The target is the Obg domain of the GTPase Obg from Pseudomonas putida.

Target sequence: MKFVDEVSIRVKAGDGGNGCMSFRREKFIENGGPNGGDGGDGGSVYMVADENLNTLVDYRYTRHHEAQRGSNGGSTDCTGKKGEDLFLRVPVGTTVIDASTQEVIGDLVTPGQKLMVAQGGWHGLGNTRFKSSTNRAPRQTTPGKPGDQRDLKMEMKVL

Starting minibinder: MITEEQFEKIYQEGLEKVKKSNPKIAEEIFIHHIVKVRREYGIKPLAEANKILNELIKRYKKQ

Co-folded model of the target and the binder:
Amino acid sequence: MKFVDEVSIRVKAGDGGNGCMSFRREKFIENGGPNGGDGGDGGSVYMVADENLNTLVDYRYTRHHEAQRGSNGGSTDCTGKKGEDLFLRVPVGTTVIDASTQEVIGDLVTPGQKLMVAQGGWHGLGNTRFKSSTNRAPRQTTPGKPGDQRDLKMEMKVL
Amino acid sequence: MITEEQFEKIYQEGLEKVKKSNPKIAEEIFIHHIVKVRREYGIKPLAEANKILNELIKRYKKQ
Repeated sequence: MKFVDEVSIRVKAGDGGNGCMSFRREKFIENGGPNGGDGGDGGSVYMVADENLNTLVDYRYTRHHEAQRGSNGGSTDCTGKKGEDLFLRVPVGTTVIDASTQEVIGDLVTPGQKLMVAQGGWHGLGNTRFKSSTNRAPRQTTPGKPGDQRDLKMEMKVL
Repeated sequence: MITEEQFEKIYQEGLEKVKKSNPKIAEEIFIHHIVKVRREYGIKPLAEANKILNELIKRYKKQ
């Protein structure tokens, strides 16, 4: 009979940053064309197989893990910065399961192997993206999309 | 499920990104590449995306 080391954690990938609504300033009155930039993508969450780890015990004490949000877009076509990815180290031999769906996300079987467990949210679009012949000073933007949030079960076989 | 032809295209696009940047961060480049591939090809299960990622990295290390 195999002994199973098992923990549950919650992961949250970063939300995408919002698109910016902004316009060039024109001295002679009329609102200028759009110059709002896109947001940055949110950071994703990955597991990384670490051959020097033998247990999941640390995850019993830190149950919530969140990657960085993407920054909002800015004026003058300034794109928001991408949120940093979060890398969570687990022993080689760990299986990661989505606790809500019971789907096996994957197995970490090779040292250094990376497994995506939550994808960062897509960035929002600045108003510059909505310029057209019929809408030359658009007041539209899109928000960043939320990053994945998942409850994970992680298991490994131990002797 | 992607075809063999689609996989080869995805790999060559990722490899071009590596060549234009820095081979020392090739794994990081493929990791970011799979996020774009998921959206482009409508790959919803994480298991499928991770399988493709593992195959891309495996292919790169064999070269």

Every structure and every change in binding you will meet here is a computer prediction, not a measurement.

## Variant 1

Introducing Arg39 to Met and Leu53 to Tyr into the binder is predicted to lower binding sharply. In the parent, our best design so far, Arg39 on helix 2 lies against the target's Trp122, while Leu53 on helix 3 grazes the target's Lys114. The variant has no reliable placement. Arginine's flat, charged tip often suits an aromatic ring, so losing it may matter, but so may tyrosine's bulk. We keep the starting design.

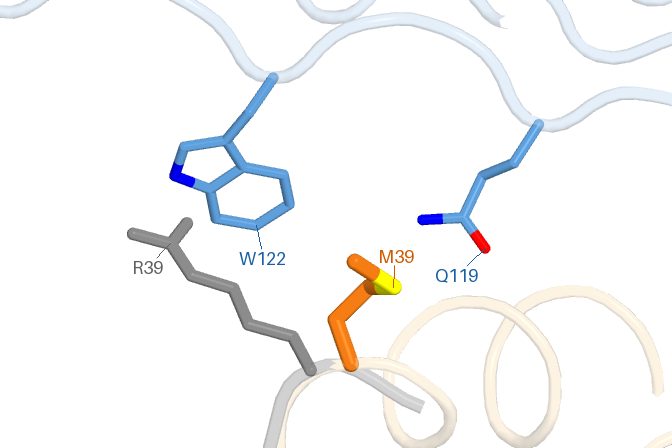
Arg39 to Met, overlaid on the parent's pose near Gln119 and Trp122, with the old side chain gray, the new one orange and target residues blue. The close-ups each come from a single predicted structure, whose polar contacts are dashed; the text goes by what most predictions agree on, which may be fewer bonds.

## Variant 2

The binder bearing Asn22 to Asp and Ile31 to Ala is predicted to engage the target more tightly than the parent. Loop position 22 makes no lasting contact either way. Ala31, on helix 2, keeps isoleucine's contacts with the target's Tyr46 and Lys114 and adds a backbone hydrogen bond to that tyrosine.

Nearby, the binder's Glu28, His32 and Ile34 settle against the target's Phe87, Asp85 and Met116, respectively. Perhaps a smaller side chain lets the helix sit closer, although we cannot separate the two substitutions. Both go forward in the new parent.

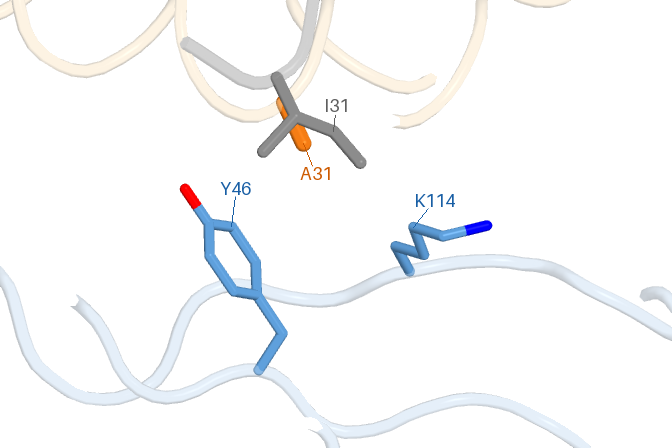
Ile31 to Ala, with the target's Tyr46 and Lys114.

## Variant 3

The double substitution Glu27 to Lys and Val35 to Tyr severely compromises predicted affinity. On helix 2, Glu27 brushes the target's Gly112 and Lys114, and Val35 rests against its Gln119. The variant cannot be positioned with confidence. Lysine could repel the target's Lys114, and tyrosine could be too large for valine's space. The parent stays.

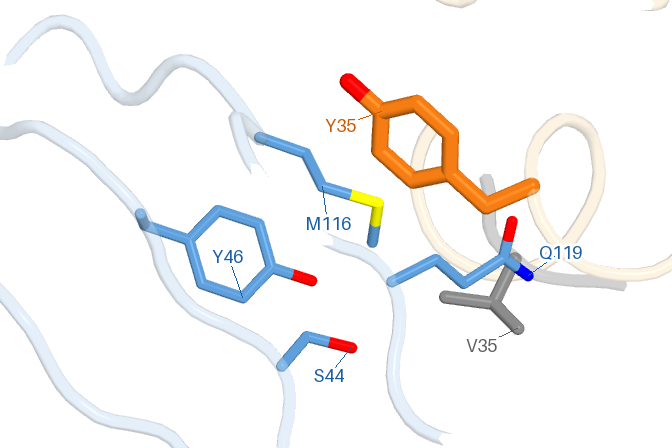
Val35 to Tyr, with the target's Ser44, Tyr46, Met116 and Gln119.

## Variant 4

We alter the binder by Glu28 to Leu and Ile34 to Asn. Its modelled grip loosens greatly, and no dependable complex emerges. In the parent, Glu28 meets the target's Phe87 and Ile34 meets its Met116. Leucine seems a reasonable neighbour for a ring, so my suspicion falls on asparagine, which is polar and a poorer helix former. Neither substitution is kept.

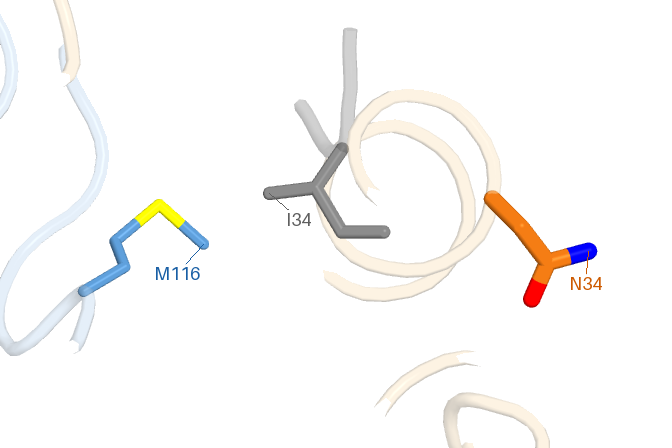
Ile34 to Asn, overlaid on the parent's pose beside the target's Met116.

## Variant 5

Leu46 to Met and Asn54 to Ser, applied together, yield a far looser predicted binder. Leu46, on helix 3, nestles among the target's Ile105, Met116, Val117 and Arg150, and its backbone hydrogen-bonds to the target's Glu103. Methionine retains only Ile105 and Met116, and the binder's Ala47 also leaves Ile105.

Ser54, meanwhile, loses asparagine's light touch on the target's Gln113. Leucine's branched shape may fill its site better than a flexible, straight chain. We stay with the parent.

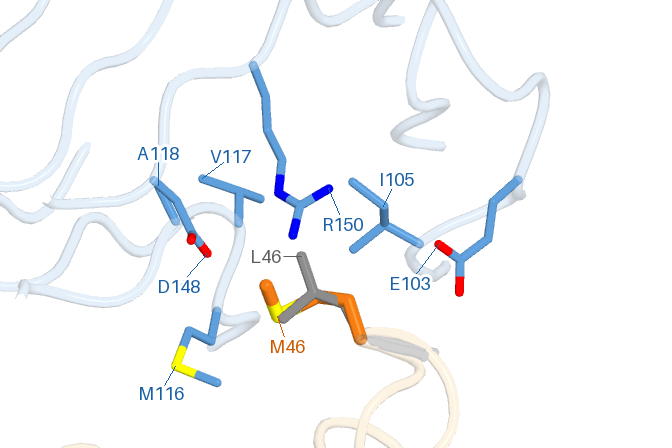
Leu46 to Met, with target residues including Glu103, Ile105, Met116, Val117 and Arg150.

## Variant 6

For His32 to Phe with Leu46 to Asp, the expected effect on affinity is strongly detrimental. The binding arrangement becomes uncertain. Phenylalanine cannot make His32's hydrogen bond to the target's Asp85, and aspartate brings a charge into leucine's largely nonpolar site. Either could be costly, and both are dropped.

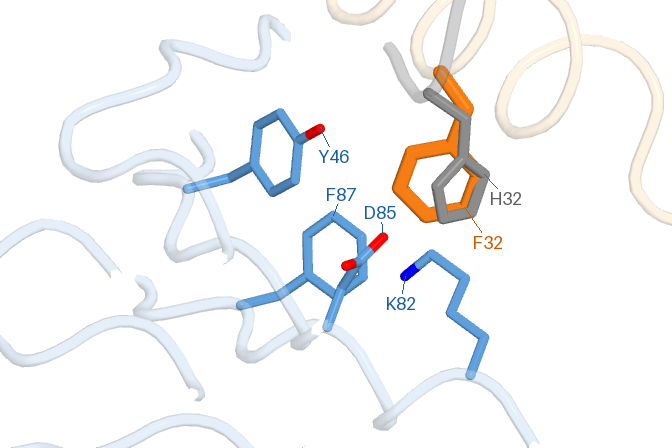
His32 to Phe, overlaid on the parent's pose near the target's Tyr46, Lys82, Asp85 and Phe87.

## Variant 7

Introducing Glu27 to Ile and Pro45 to Phe is predicted to lower binding substantially. Ile27 leans on the target's Lys114 where glutamate only skimmed it, and Phe45, in a loop, grazes the target's Glu103 just as proline did. Yet the binder's His32 no longer rests against Asp85 on the target, nor Ile34 against Met116. Helix 2 may have shifted, though the local contacts don't tell us why. The parent stands.

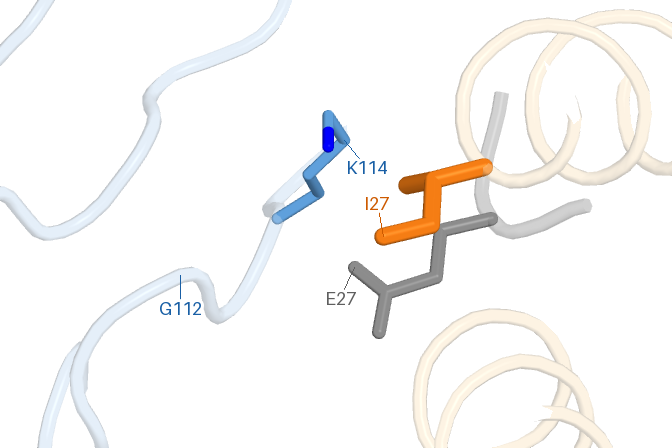
Glu27 to Ile, with the target's Gly112 and Lys114.

## Variant 8

With Glu28 to Lys and Ala47 to Ser, the binder is expected to engage the target more tightly than the parent. Lys28 lies against the target's Phe87, as glutamate did. Ser47, on helix 3, preserves alanine's contact with the target's Ile105 and its backbone hydrogen bond to Glu103, then adds a side-chain hydrogen bond to that glutamate.

The binder's His32 loses its close fit against the target's Asp85. Serine's hydroxyl is a plausible source of the gain, but lysine may also favor the aromatic ring. This pair joins the parent.

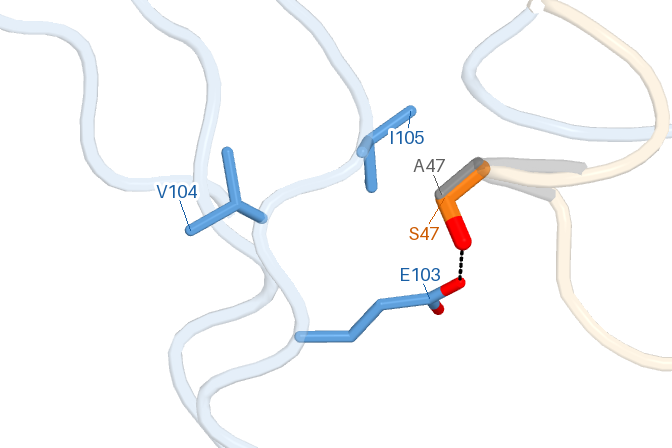
Ala47 to Ser, with the target's Glu103, Val104 and Ile105.

## Variant 9

Pairing Arg39 to Trp with Asn50 to Glu badly compromises modelled affinity and leaves no trustworthy pose. In this parent, Arg39 forms a salt bridge with the target's Asp41, hydrogen-bonds to its Gly120 backbone and lies against its Trp122. Tryptophan cannot supply that charge.

Asn50, on helix 3, contacts the target's Leu115 and Met116 and hydrogen-bonds to the Met116 backbone. Glutamate is longer and lacks an amide donor, so both sites probably suffer. We discard the pair.

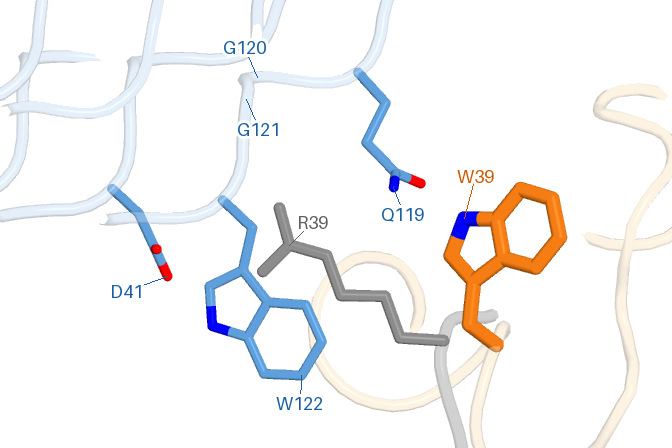
Arg39 to Trp, overlaid on the parent's pose near the target's Asp41, Gly120 and Trp122.

## Variant 10

The binder is altered by Leu46 to Val and Asn50 to Met. Its predicted grip is much weakened, with no clear docking position. Valine is nonpolar but may be too short to span leucine's site, and methionine's side chain cannot replace the hydrogen bond to the target's Met116 backbone. The parent remains.

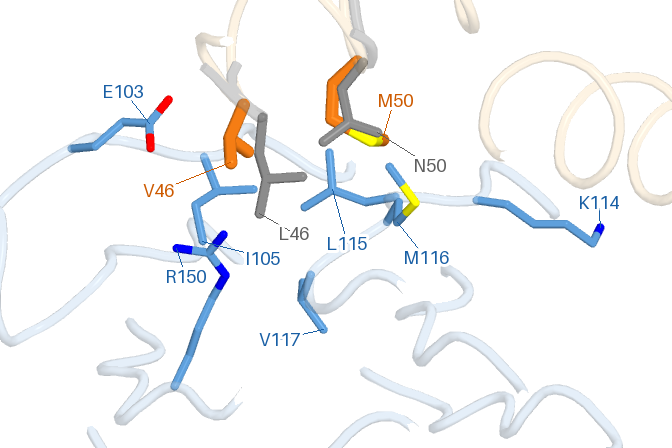
Leu46 to Val and Asn50 to Met, overlaid on the parent's pose near the target's Ile105, Leu115, Met116 and Val117.

## Variant 11

Applying Glu27 to Gly and Asn54 to Ser yields a much looser binder in the model, and its placement is doubtful. Glu27 only brushes the target's Gly112 and Lys114, and Asn54 its Gln113 and Lys114. Such faint contacts hardly explain the loss, although glycine may destabilize helix 2. Neither goes forward.

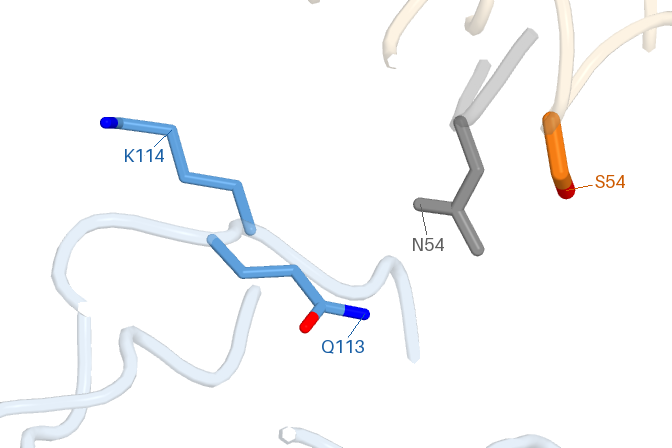
Asn54 to Ser, overlaid on the parent's pose near the target's Gln113 and Lys114.

## Variant 12

The predicted effect of Lys28 to Glu with Asn54 to Gln is a steep fall in affinity. No convincing complex forms. We have undone the lysine beside the target's Phe87 and lengthened a residue near its Gln113 and Lys114. Earlier parents docked with Glu28, so the reversal alone is an incomplete explanation. We keep the parent.

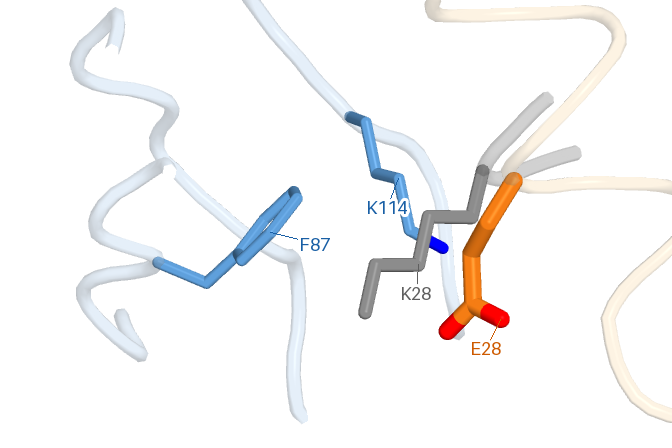
Lys28 to Glu, overlaid on the parent's pose near the target's Phe87 and Lys114.

## Variant 13

Introducing Leu46 to Lys and Ser47 to Ala is expected to lower binding drastically, leaving the pose unresolved. Alanine gives up the hydroxyl that bonds to the target's Glu103, but earlier parents managed without it. Lysine is the likelier problem, bringing positive charge to a nonpolar patch beside the target's Arg150. Both are set aside.

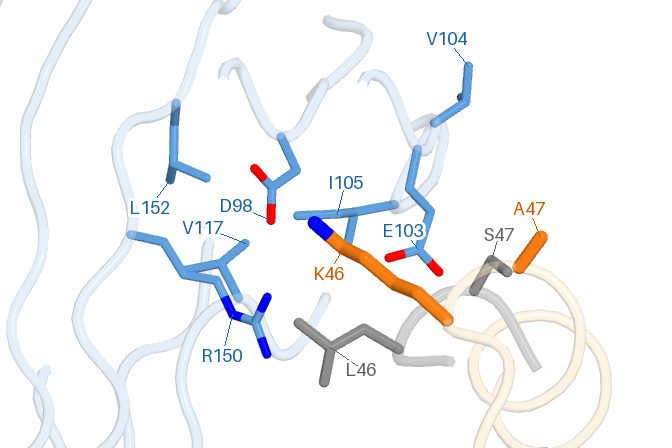
Leu46 to Lys and Ser47 to Ala, overlaid on the parent's pose near the target's Glu103, Ile105, Val117 and Arg150.

## Variant 14

The binder bearing Glu27 to Lys and Leu46 to Lys is predicted to engage the target far less tightly than the parent. Again, we get no credible placement. Ser47 is intact this time, but each new lysine would sit near a positive target residue, Lys114 or Arg150, and leucine's snug fit is forfeited. The parent is unchanged.

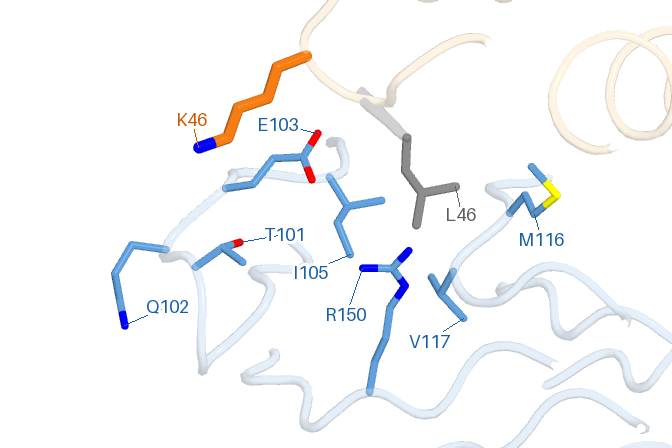
Leu46 to Lys, overlaid on the parent's pose near the target's Glu103, Ile105, Met116, Val117 and Arg150.

## Variant 15

Combining Val35 to Gln and Arg38 to Gln heavily compromises computed affinity. Gln35 trades valine's contact with the target's Gln119 for hydrogen bonds to its Ser44 and Tyr46. Gln38 removes a positive charge close to the target's Arg150, but loses arginine's hydrogen bond to Gln119 and merely grazes that residue and Met116. It seems the hold on Gln119 is worth more than the new bonds and the relief from repulsion. We retain the parent.

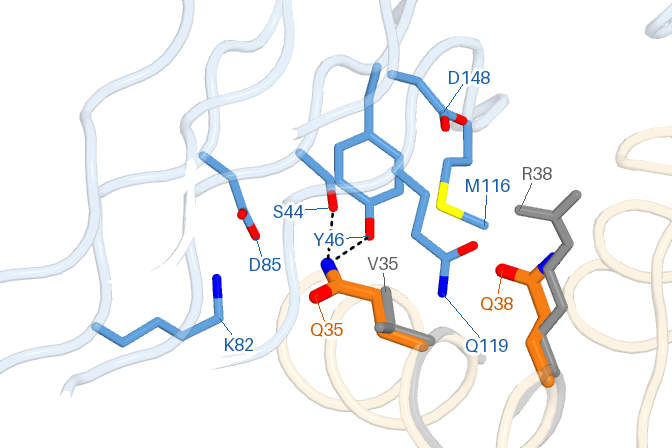
Val35 to Gln and Arg38 to Gln, with target residues including Ser44, Tyr46, Met116 and Gln119.

## Variant 16

We alter the binder by Ala31 to Ile and Asn54 to Ser, and its predicted grip slackens considerably. Ile31 only skims the target's Tyr46, losing alanine's backbone hydrogen bond and its contact with the target's Lys114. Ser54 makes no lasting contact.

The binder's Val35 gains contacts with the target's Met116 and Gln119, and Arg38 forms a salt bridge with its Asp148. But Lys28 leaves the target's Phe87, Arg39 loses its bridge to Asp41, and Leu46 leaves Met116. Isoleucine's bulk may displace helix 2, though Ser54 has accompanied every loss in which it was tested and could share the blame. The parent holds.

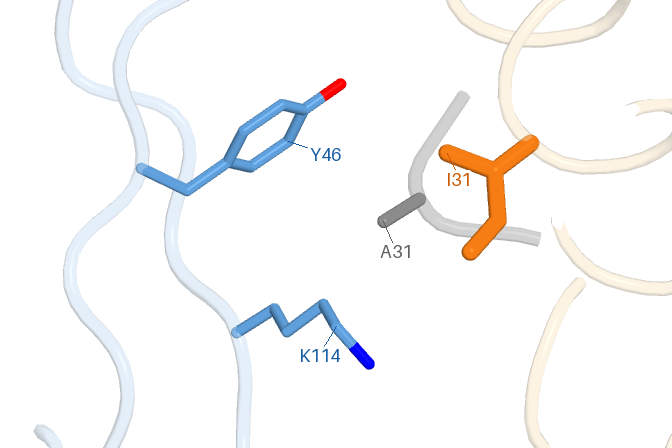
Ala31 to Ile, with the target's Tyr46 and Lys114.

## Variant 17

Ala31 to Arg and Leu46 to Asp, applied to this binder, yield far weaker predicted binding and no secure pose. Arginine puts bulk and positive charge where alanine fits against the target's Tyr46 and Lys114. Aspartate might pair with the target's Arg150, but probably cannot replace leucine's nonpolar contacts. Neither is adopted.

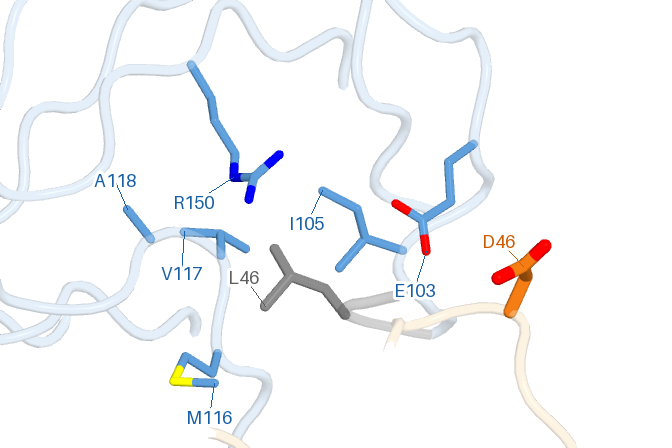
Leu46 to Asp, overlaid on the parent's pose near the target's Ile105, Met116, Val117 and Arg150.

## What this target wants

Our best design is variant 8, carrying Asn22 to Asp, Glu28 to Lys, Ile31 to Ala and Ala47 to Ser. It is predicted to bind better than the starting design, with a confidently modelled interface.

Final sequence: MITEEQFEKIYQEGLEKVKKSDPKIAEKIFAHHIVKVRREYGIKPLSEANKILNELIKRYKKQ

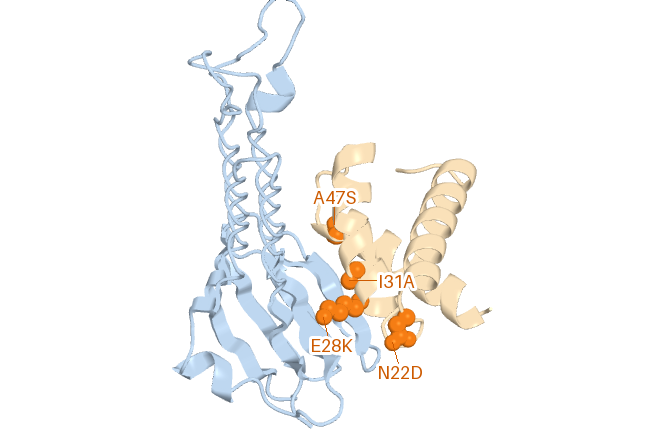
The final complex, with the target pale blue, the binder pale orange and the side chains that differ from the start as orange spheres.

Because substitutions came in pairs, each preference is an inference. On the binder's helix 2, the predictions favor a small Ala31 against the target's Tyr46 and Lys114, with Lys28 beside its Phe87. They favor nonpolar Ile34 and compact Val35 against the target's Met116 and Gln119, Arg38 hydrogen-bonding to Gln119, and Arg39 reaching the target's Asp41, Gly120 and Trp122.

On helix 3, they favor leucine at 46, among the target's Ile105, Met116, Val117 and Arg150. Beside it, they favor a small hydrogen-bond donor at 47 for the target's Glu103, and asparagine at 50 for its Met116 backbone.

The predictions argue against bulk at binder positions 31 and 35, charge or even a different nonpolar shape at 46, and giving up either helix 2 arginine. Finally, treat the lightly engaged Glu27 and Asn54 with care, since every variant that changes either is predicted to bind much worse.